# Designing a minibinder for a PadR-like protein

The target is a PadR-like family transcriptional regulator from Halorientalis.

Target sequence: MSKHDTRSADVSATDLTAFQKEALLAITRLENSDEEPYGLGIKRQLQERLGEEVNHGRLYPNLDDLVDLGLLEKEALDKRTNTYTLSEEGKELLRAYRDYVDEMVSTAL

Starting binder: SEIEARIRSDPELGRLWLDYAQKMKAYKDAKKAGLDEAVVEARLDAVAAAYDRLVDRVPELMTDEEFYDQLMDLVKEYIKEVERRQ

Predicted complex (target, then binder):
Amino acid sequence: MSKHDTRSADVSATDLTAFQKEALLAITRLENSDEEPYGLGIKRQLQERLGEEVNHGRLYPNLDDLVDLGLLEKEALDKRTNTYTLSEEGKELLRAYRDYVDEMVSTAL
Amino acid sequence: SEIEARIRSDPELGRLWLDYAQKMKAYKDAKKAGLDEAVVEARLDAVAAAYDRLVDRVPELMTDEEFYDQLMDLVKEYIKEVERRQ
Repeated sequence: MSKHDTRSADVSATDLTAFQKEALLAITRLENSDEEPYGLGIKRQLQERLGEEVNHGRLYPNLDDLVDLGLLEKEALDKRTNTYTLSEEGKELLRAYRDYVDEMVSTAL
Repeated sequence: SEIEARIRSDPELGRLWLDYAQKMKAYKDAKKAGLDEAVVEARLDAVAAAYDRLVDRVPELMTDEEFYDQLMDLVKEYIKEVERRQ
């Protein structure tokens, strides 16, 4: 039996800050559109969603933290631009979060 | 790099960059050490404030991903050099 990378399996959505969860959702929205999920695009999506300015110097450390957690993959699109895409573990986390929210809402409503 | 040339020609920008690099290292060290979330968050606030001061002097840092990447390359080199001396 192969050992599984437990880093992502040990991380649930409740372990993330609200900002980090919103960043994953913003990236999801970009991946479902024709836009590349690079930093300025993610920033714009977050600002639209949150209704407030997103500090650039806060955004990029959080994106790197999500990469370190194994939830995002950082790839060079070209020499000057990086993209941040959901890893399979990031997709699994978001699906589990969706299911959790759905369960809680169904129970309470 | 363009940001490197600006730092060389502008002592105040160099000081702001060094302050930013030091705060970024402190933030990364806190995360690596697993320090309390309040401490980590406070260090990230300091990073953000230091970054805002850089932006005041180099507005391109808000709109040009190449300038940001150049800045971060220098920060990474700084962190590596500090760790090498330890």

All structures here, and all verdicts on whether a change helps, harms or preserves binding, are computed rather than measured.

## Asn48 and Leu62

Problem: Is a binder with asparagine in place of Ala48 and leucine in place of Met62 predicted to improve on the starting design, our initial reference?

Solution: No, it is a large step backward. In the reference, binder Ala48 in helix 3 grazes target Asn55 and Arg58, while binder Met62 in helix 4 brushes target His56 and nearby residues. The candidate has no reliable modelled placement, so neither change can be singled out.

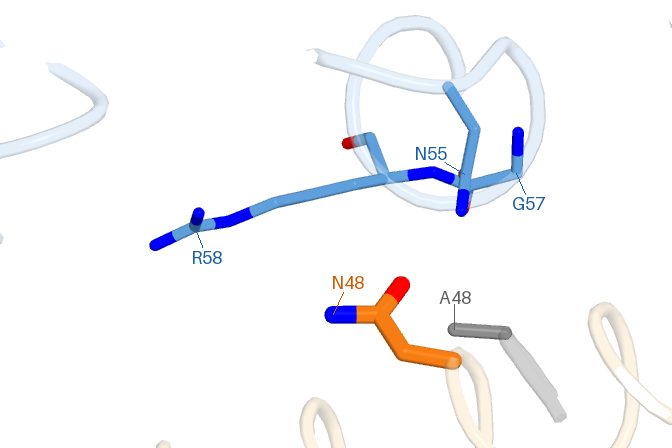
Asparagine in place of Ala48 near target Asn55, Gly57 and Arg58, with the old side chain gray, the new one orange and target residues blue. Only one of the repeated predictions is pictured each time, with dashes for its possible hydrogen bonds; the discussion ignores those that don't recur across predictions.

## Asn48 and Asp65

Problem: Is predicted binding preserved with asparagine in place of Ala48 and aspartate in place of Glu65?

Solution: No, it is greatly reduced. Binder Glu65 in helix 5 originally rests against target Tyr38 and hydrogen-bonds to target Tyr60. Again no dependable complex emerges. The shared Asn48 is a suspect, perhaps too large for the space.

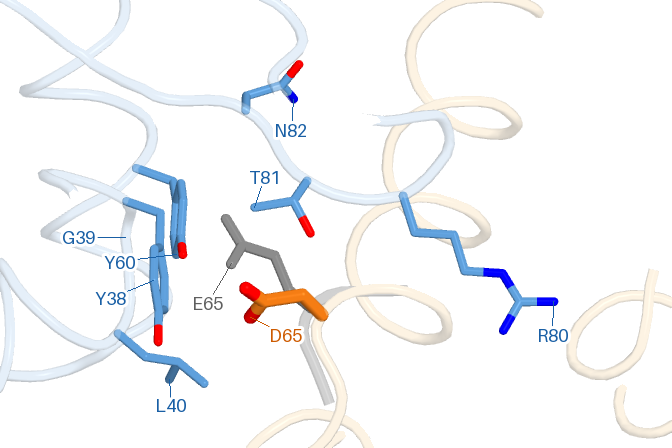
Aspartate in place of Glu65, overlaid on the reference pose near target Tyr38, Tyr60 and Arg80.

## Trp45 and Glu62

Problem: Weaker or stronger in prediction: the binder with tryptophan in place of Asp45 and glutamate in place of Met62?

Solution: Much weaker. Binder Asp45 in helix 3 forms a salt bridge with target Arg58, which neutral tryptophan cannot do. Glu62 might also be repelled by target Glu53, but the candidate's position is too uncertain to tell.

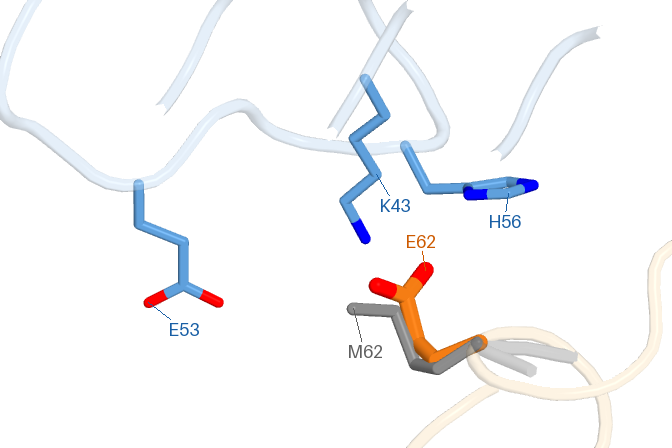
Glutamate in place of Met62, overlaid on the reference pose near target Lys43, Glu53 and His56.

## Gln41 and Phe68

Problem: Do predictions support prioritizing glutamine in place of Glu41 with phenylalanine in place of Tyr68?

Solution: No, expected binding falls sharply. Binder Glu41 in helix 3 also pairs with target Arg58, and binder Tyr68 in helix 5 lies against target His56 and Tyr60. Losing the charge or the hydroxyl could matter, but no trustworthy pose shows which.

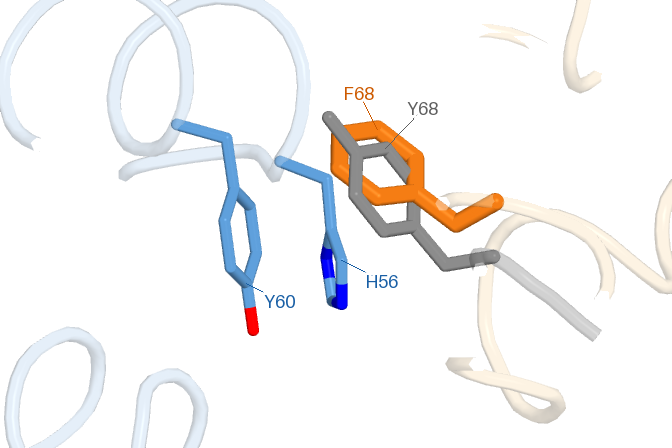
Phenylalanine in place of Tyr68, beside target His56 and Tyr60.

## Arg44 and Ile66

Problem: Is arginine in place of Leu44 with isoleucine in place of Glu66 a predicted improvement?

Solution: No, it is far worse. Binder Leu44 in helix 3 nestles against target Arg58 and Pro61, and binder Glu66 in helix 5 makes a salt bridge with target Arg80. The candidate finds no convincing fit, plausibly because it brings like charges together and removes an attractive pair.

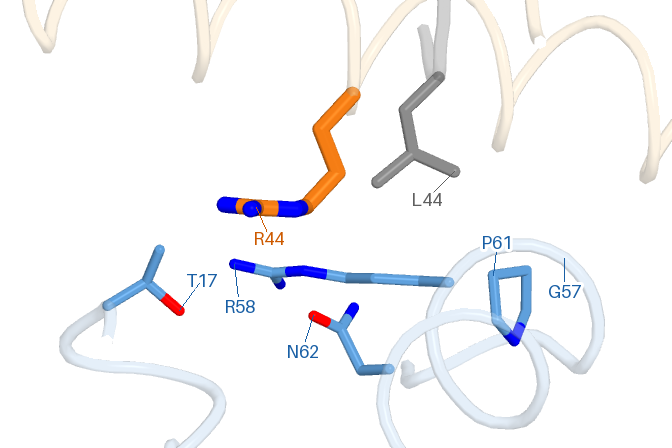
Arginine in place of Leu44, near target Arg58, Pro61 and Asn62.

## Met37 and Leu48

Problem: Does modelled binding survive methionine in place of Glu37 and leucine in place of Ala48?

Solution: No, it drops steeply, leaving the complex ill-defined. Binder Glu37 in helix 3 has no lasting target contact to lose, so crowding at binder position 48 seems the likelier cause.

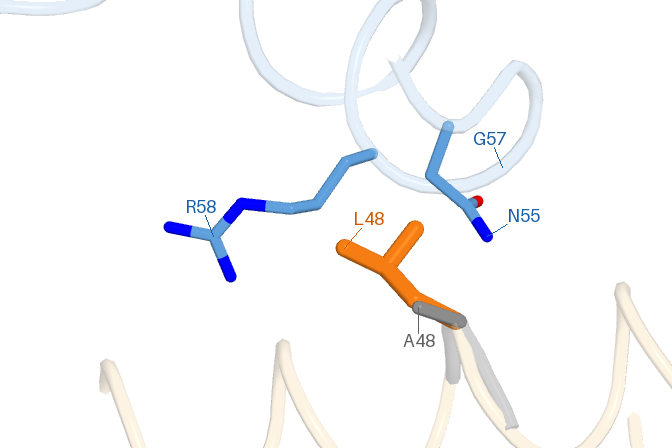
Leucine in place of Ala48, overlaid on the reference pose near target Asn55, Gly57 and Arg58.

## Leu62 and Asp65

Problem: Is the binder with leucine in place of Met62 and aspartate in place of Glu65 predicted to be weaker or stronger?

Solution: Much stronger, and it becomes the reference. Binder Leu62 sits against target His56, which methionine only brushed. The shorter binder Asp65 keeps the hydrogen bond to target Tyr60, packs against target Tyr60, Thr81 and Asn82, and bonds to the backbone of target Arg80 and Asn82.

Nearby, binder Asp64 takes over the salt bridge to target Arg80 from binder Glu66, binder Leu61 gains a backbone hydrogen bond to target His56, and binder Tyr68 bonds to target Asp64. The whole region appears better seated. Both changes fared poorly alongside Asn48, so either asparagine was responsible or they need each other.

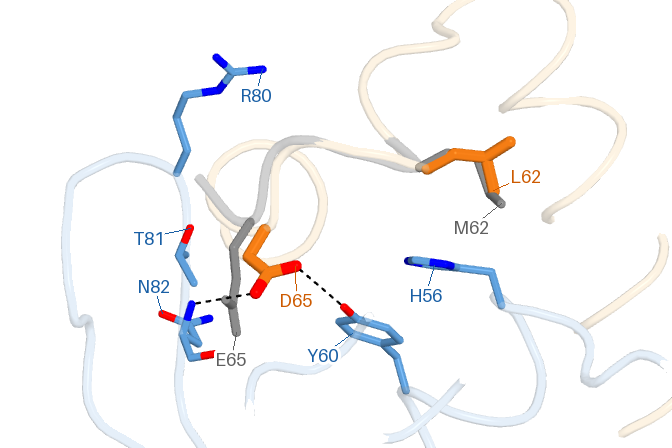
Leucine in place of Met62 and aspartate in place of Glu65, with the old binder overlaid on the new pose near target His56, Tyr60 and Asn82.

## Asn62 and Val65

Problem: Going by prediction, should asparagine in place of Leu62 with valine in place of Asp65 get priority?

Solution: No, expected binding falls greatly, and no credible pose remains. Polar asparagine probably covers target His56 less well than leucine, and valine's side chain cannot hydrogen-bond.

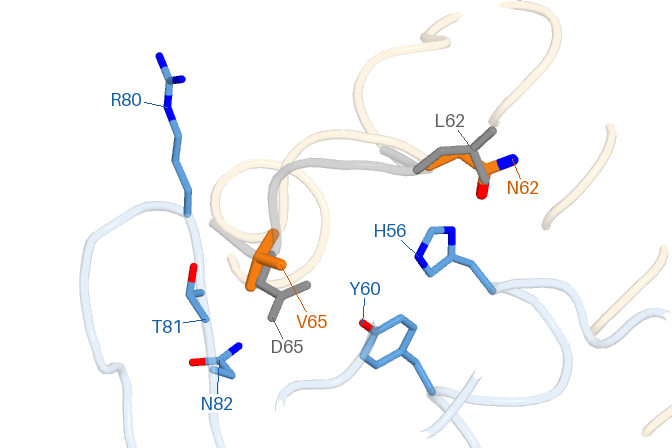
Valine in place of Asp65 and asparagine in place of Leu62, near target His56, Tyr60 and Asn82.

## Gln31 and Ala55

Problem: Are glutamine in place of Lys31 and alanine in place of Val55 predicted to improve on the reference?

Solution: Yes, and this candidate becomes the reference. In helix 2, binder Gln31 hydrogen-bonds to target Asp65, replacing lysine's salt bridge. Binder position 55 in helix 3 has no persistent target contact before or after. These contacts do not explain the gain, and neither change can claim it alone.

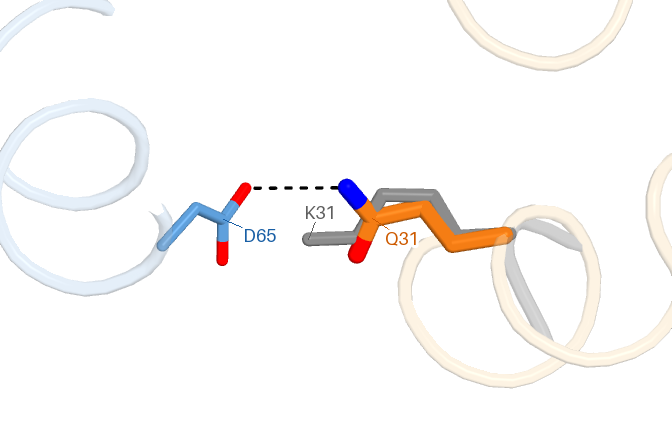
Glutamine in place of Lys31, beside target Asp65.

## Asn28 and Ile68

Problem: Is predicted binding maintained with asparagine in place of Lys28 and isoleucine in place of Tyr68?

Solution: No, it is greatly reduced. Binder Lys28 in helix 2 forms a salt bridge with target Asp65, which asparagine scarcely reaches. Binder Ile68 still meets target Tyr60 but lacks the hydroxyl to bond with target Asp64. New contacts elsewhere apparently fail to compensate.

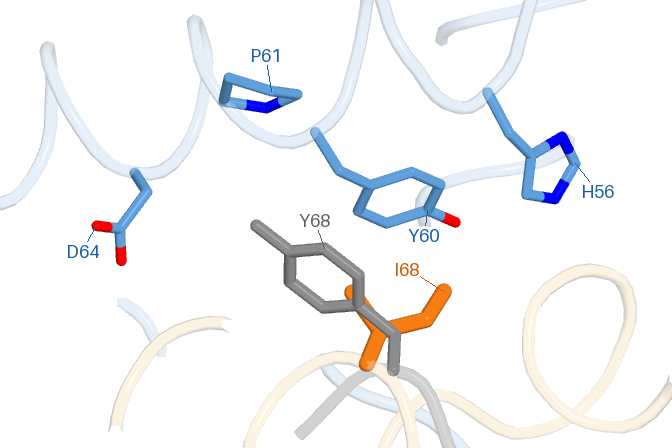
Isoleucine in place of Tyr68, near target Tyr60 and Asp64.

## Tyr48 and Phe51

Problem: Weaker or stronger, as modelled: tyrosine in place of Ala48 with phenylalanine in place of Tyr51?

Solution: Much weaker, with no reliable placement. Binder Tyr51 in helix 3 lies against target His56 and Gly57, and phenylalanine retains its ring. Added bulk at binder position 48 is again the likelier problem.

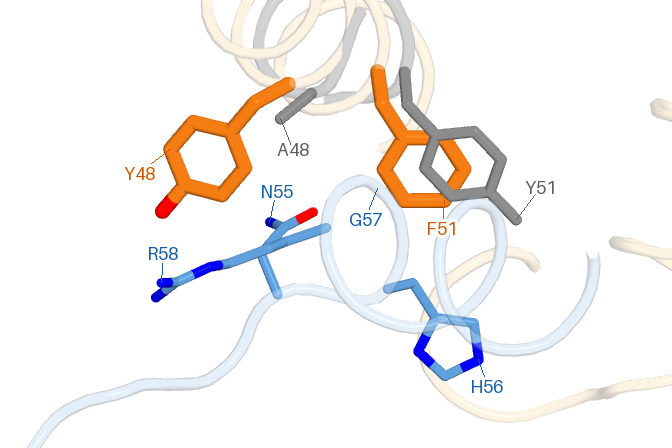
Tyrosine in place of Ala48 and phenylalanine in place of Tyr51, near target Asn55, His56, Gly57 and Arg58.

## Lys37 and His44

Problem: Do predictions favor making the binder with lysine in place of Glu37 and histidine in place of Leu44?

Solution: No, expected binding falls sharply. Binder Glu37 only grazes target Thr17, whereas lysine bonds to the backbone of target Thr14. Binder His44 keeps leucine's contact with target Arg58 and adds a hydrogen bond to target Asn62. These gains leave the decline unexplained, though burying a polar ring may be costly.

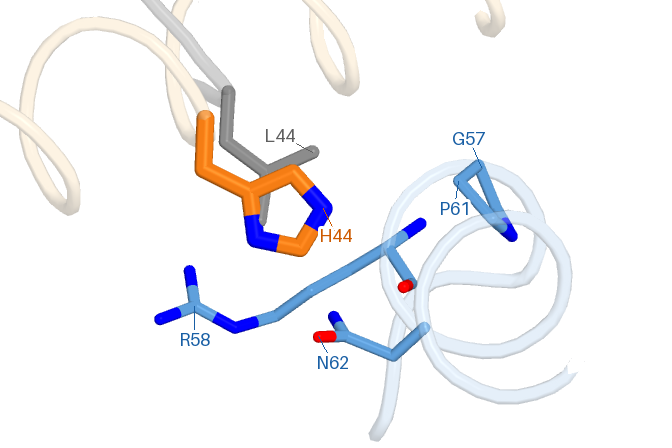
Histidine in place of Leu44, near target Arg58, Pro61 and Asn62.

## Asn37 and Met61

Problem: Is asparagine in place of Glu37 with methionine in place of Leu61 a predicted step forward?

Solution: No, it is a large step back. Binder Asn37 makes no lasting target contact. In helix 4, binder Met61 loses leucine's backbone hydrogen bond to target His56, and binder Asp64 loses its salt bridge to target Arg80. Leucine may help position this stretch of the binder.

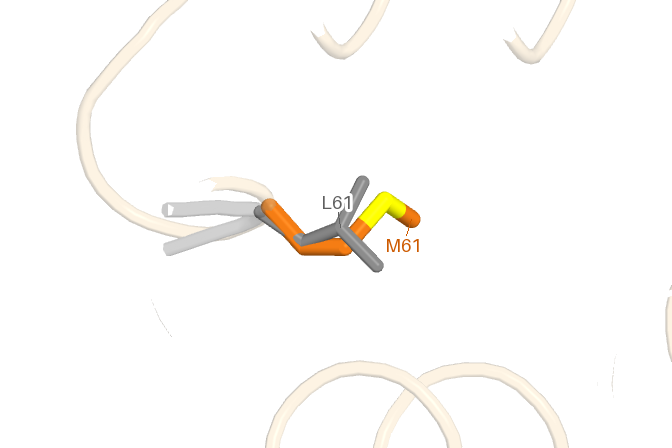
Methionine in place of Leu61, with no target residue close enough to be drawn.

## Ala47 and Ser51

Problem: Is computed binding preserved with alanine in place of Val47 and serine in place of Tyr51?

Solution: Yes, essentially, and the reference stays. Binder position 47 in helix 3 loses its faint contact with target Gly57, and binder Ser51 gives up tyrosine's packing against target His56 and Gly57. Binder Ala48 and Tyr68 now pack against Gly57 and His56 respectively, perhaps compensating.

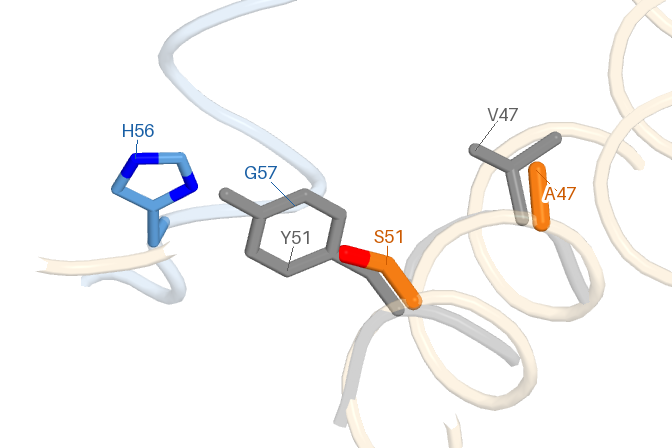
Serine in place of Tyr51 and alanine in place of Val47, near target His56 and Gly57.

## Asn65 and Ile68

Problem: Should we expect weaker or stronger binding with asparagine in place of Asp65 and isoleucine in place of Tyr68?

Solution: Weaker. Binder Asn65 retains the bonds to the backbone of target Arg80 and Asn82 but loses contact with target Tyr60. Binder Ile68 again lacks the bond to target Asp64, and binder Tyr27 and Gln31 release target Asp65. Either change could be responsible.

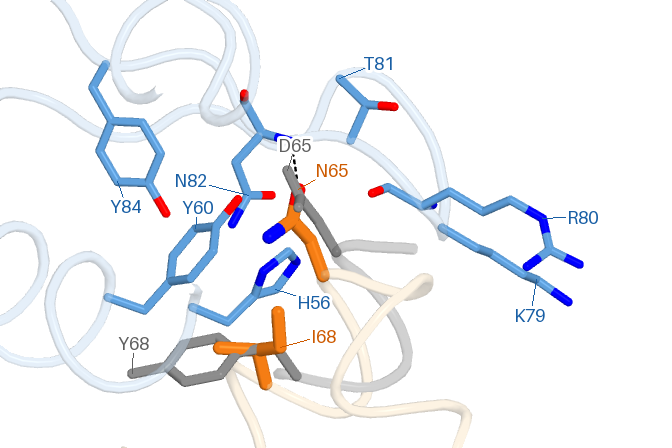
Asparagine in place of Asp65 and isoleucine in place of Tyr68, near target Tyr60, Arg80 and Asn82.

## Asn28 and Tyr45

Problem: On predicted binding, does asparagine in place of Lys28 with tyrosine in place of Asp45 deserve priority?

Solution: No, it falls far below the reference. Binder Asn28 loses the salt bridge to target Asp65. Binder Tyr45 packs against and hydrogen-bonds to target Arg58, but without aspartate's charge. Losing these charge pairs probably outweighs the new packing.

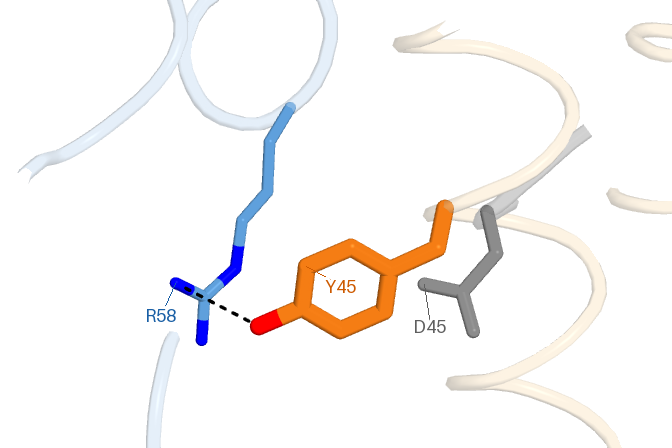
Tyrosine in place of Asp45, beside target Arg58.

## The final design and what the target favors

The best design carries Gln31, Ala55, Leu62 and Asp65. It is predicted to bind far better than the start, through a confidently modelled interface.

Final binder: SEIEARIRSDPELGRLWLDYAQKMKAYKDAQKAGLDEAVVEARLDAVAAAYDRLADRVPELLTDDEFYDQLMDLVKEYIKEVERRQ

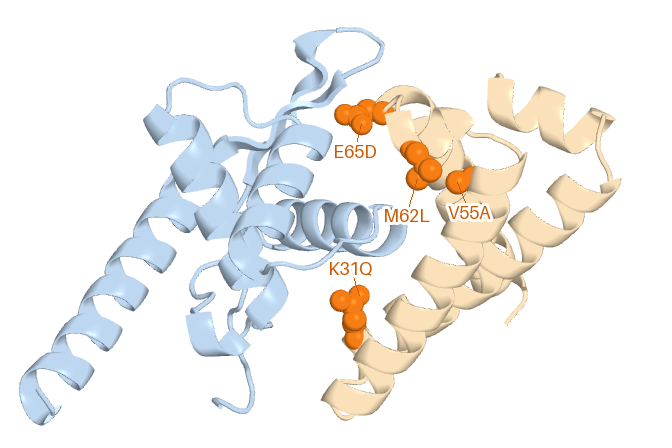
The final complex, with the target pale blue, the binder pale orange and the changed side chains as orange spheres.

Because changes came in pairs, individual preferences are inferences. The predictions favor leucines at binder positions 61 and 62 beside target His56, a short acidic Asp65 against target Arg80, Thr81 and Asn82, and binder Tyr68 spanning target Tyr60 and Asp64.

They also favor complementary charges: binder Glu41 and Asp45 for target Arg58, binder Asp64 for target Arg80, and binder Lys28 for target Asp65, supported by hydrogen bonds from binder Tyr27 and Gln31. Binder position 44 appears to prefer nonpolar leucine, while Tyr51 seems replaceable, at least alongside Ala47.

The predictions argue against enlarging binder Ala48, removing the charges at binder positions 28, 41 and 45, or assuming that extra hydrogen bonds make a better binder.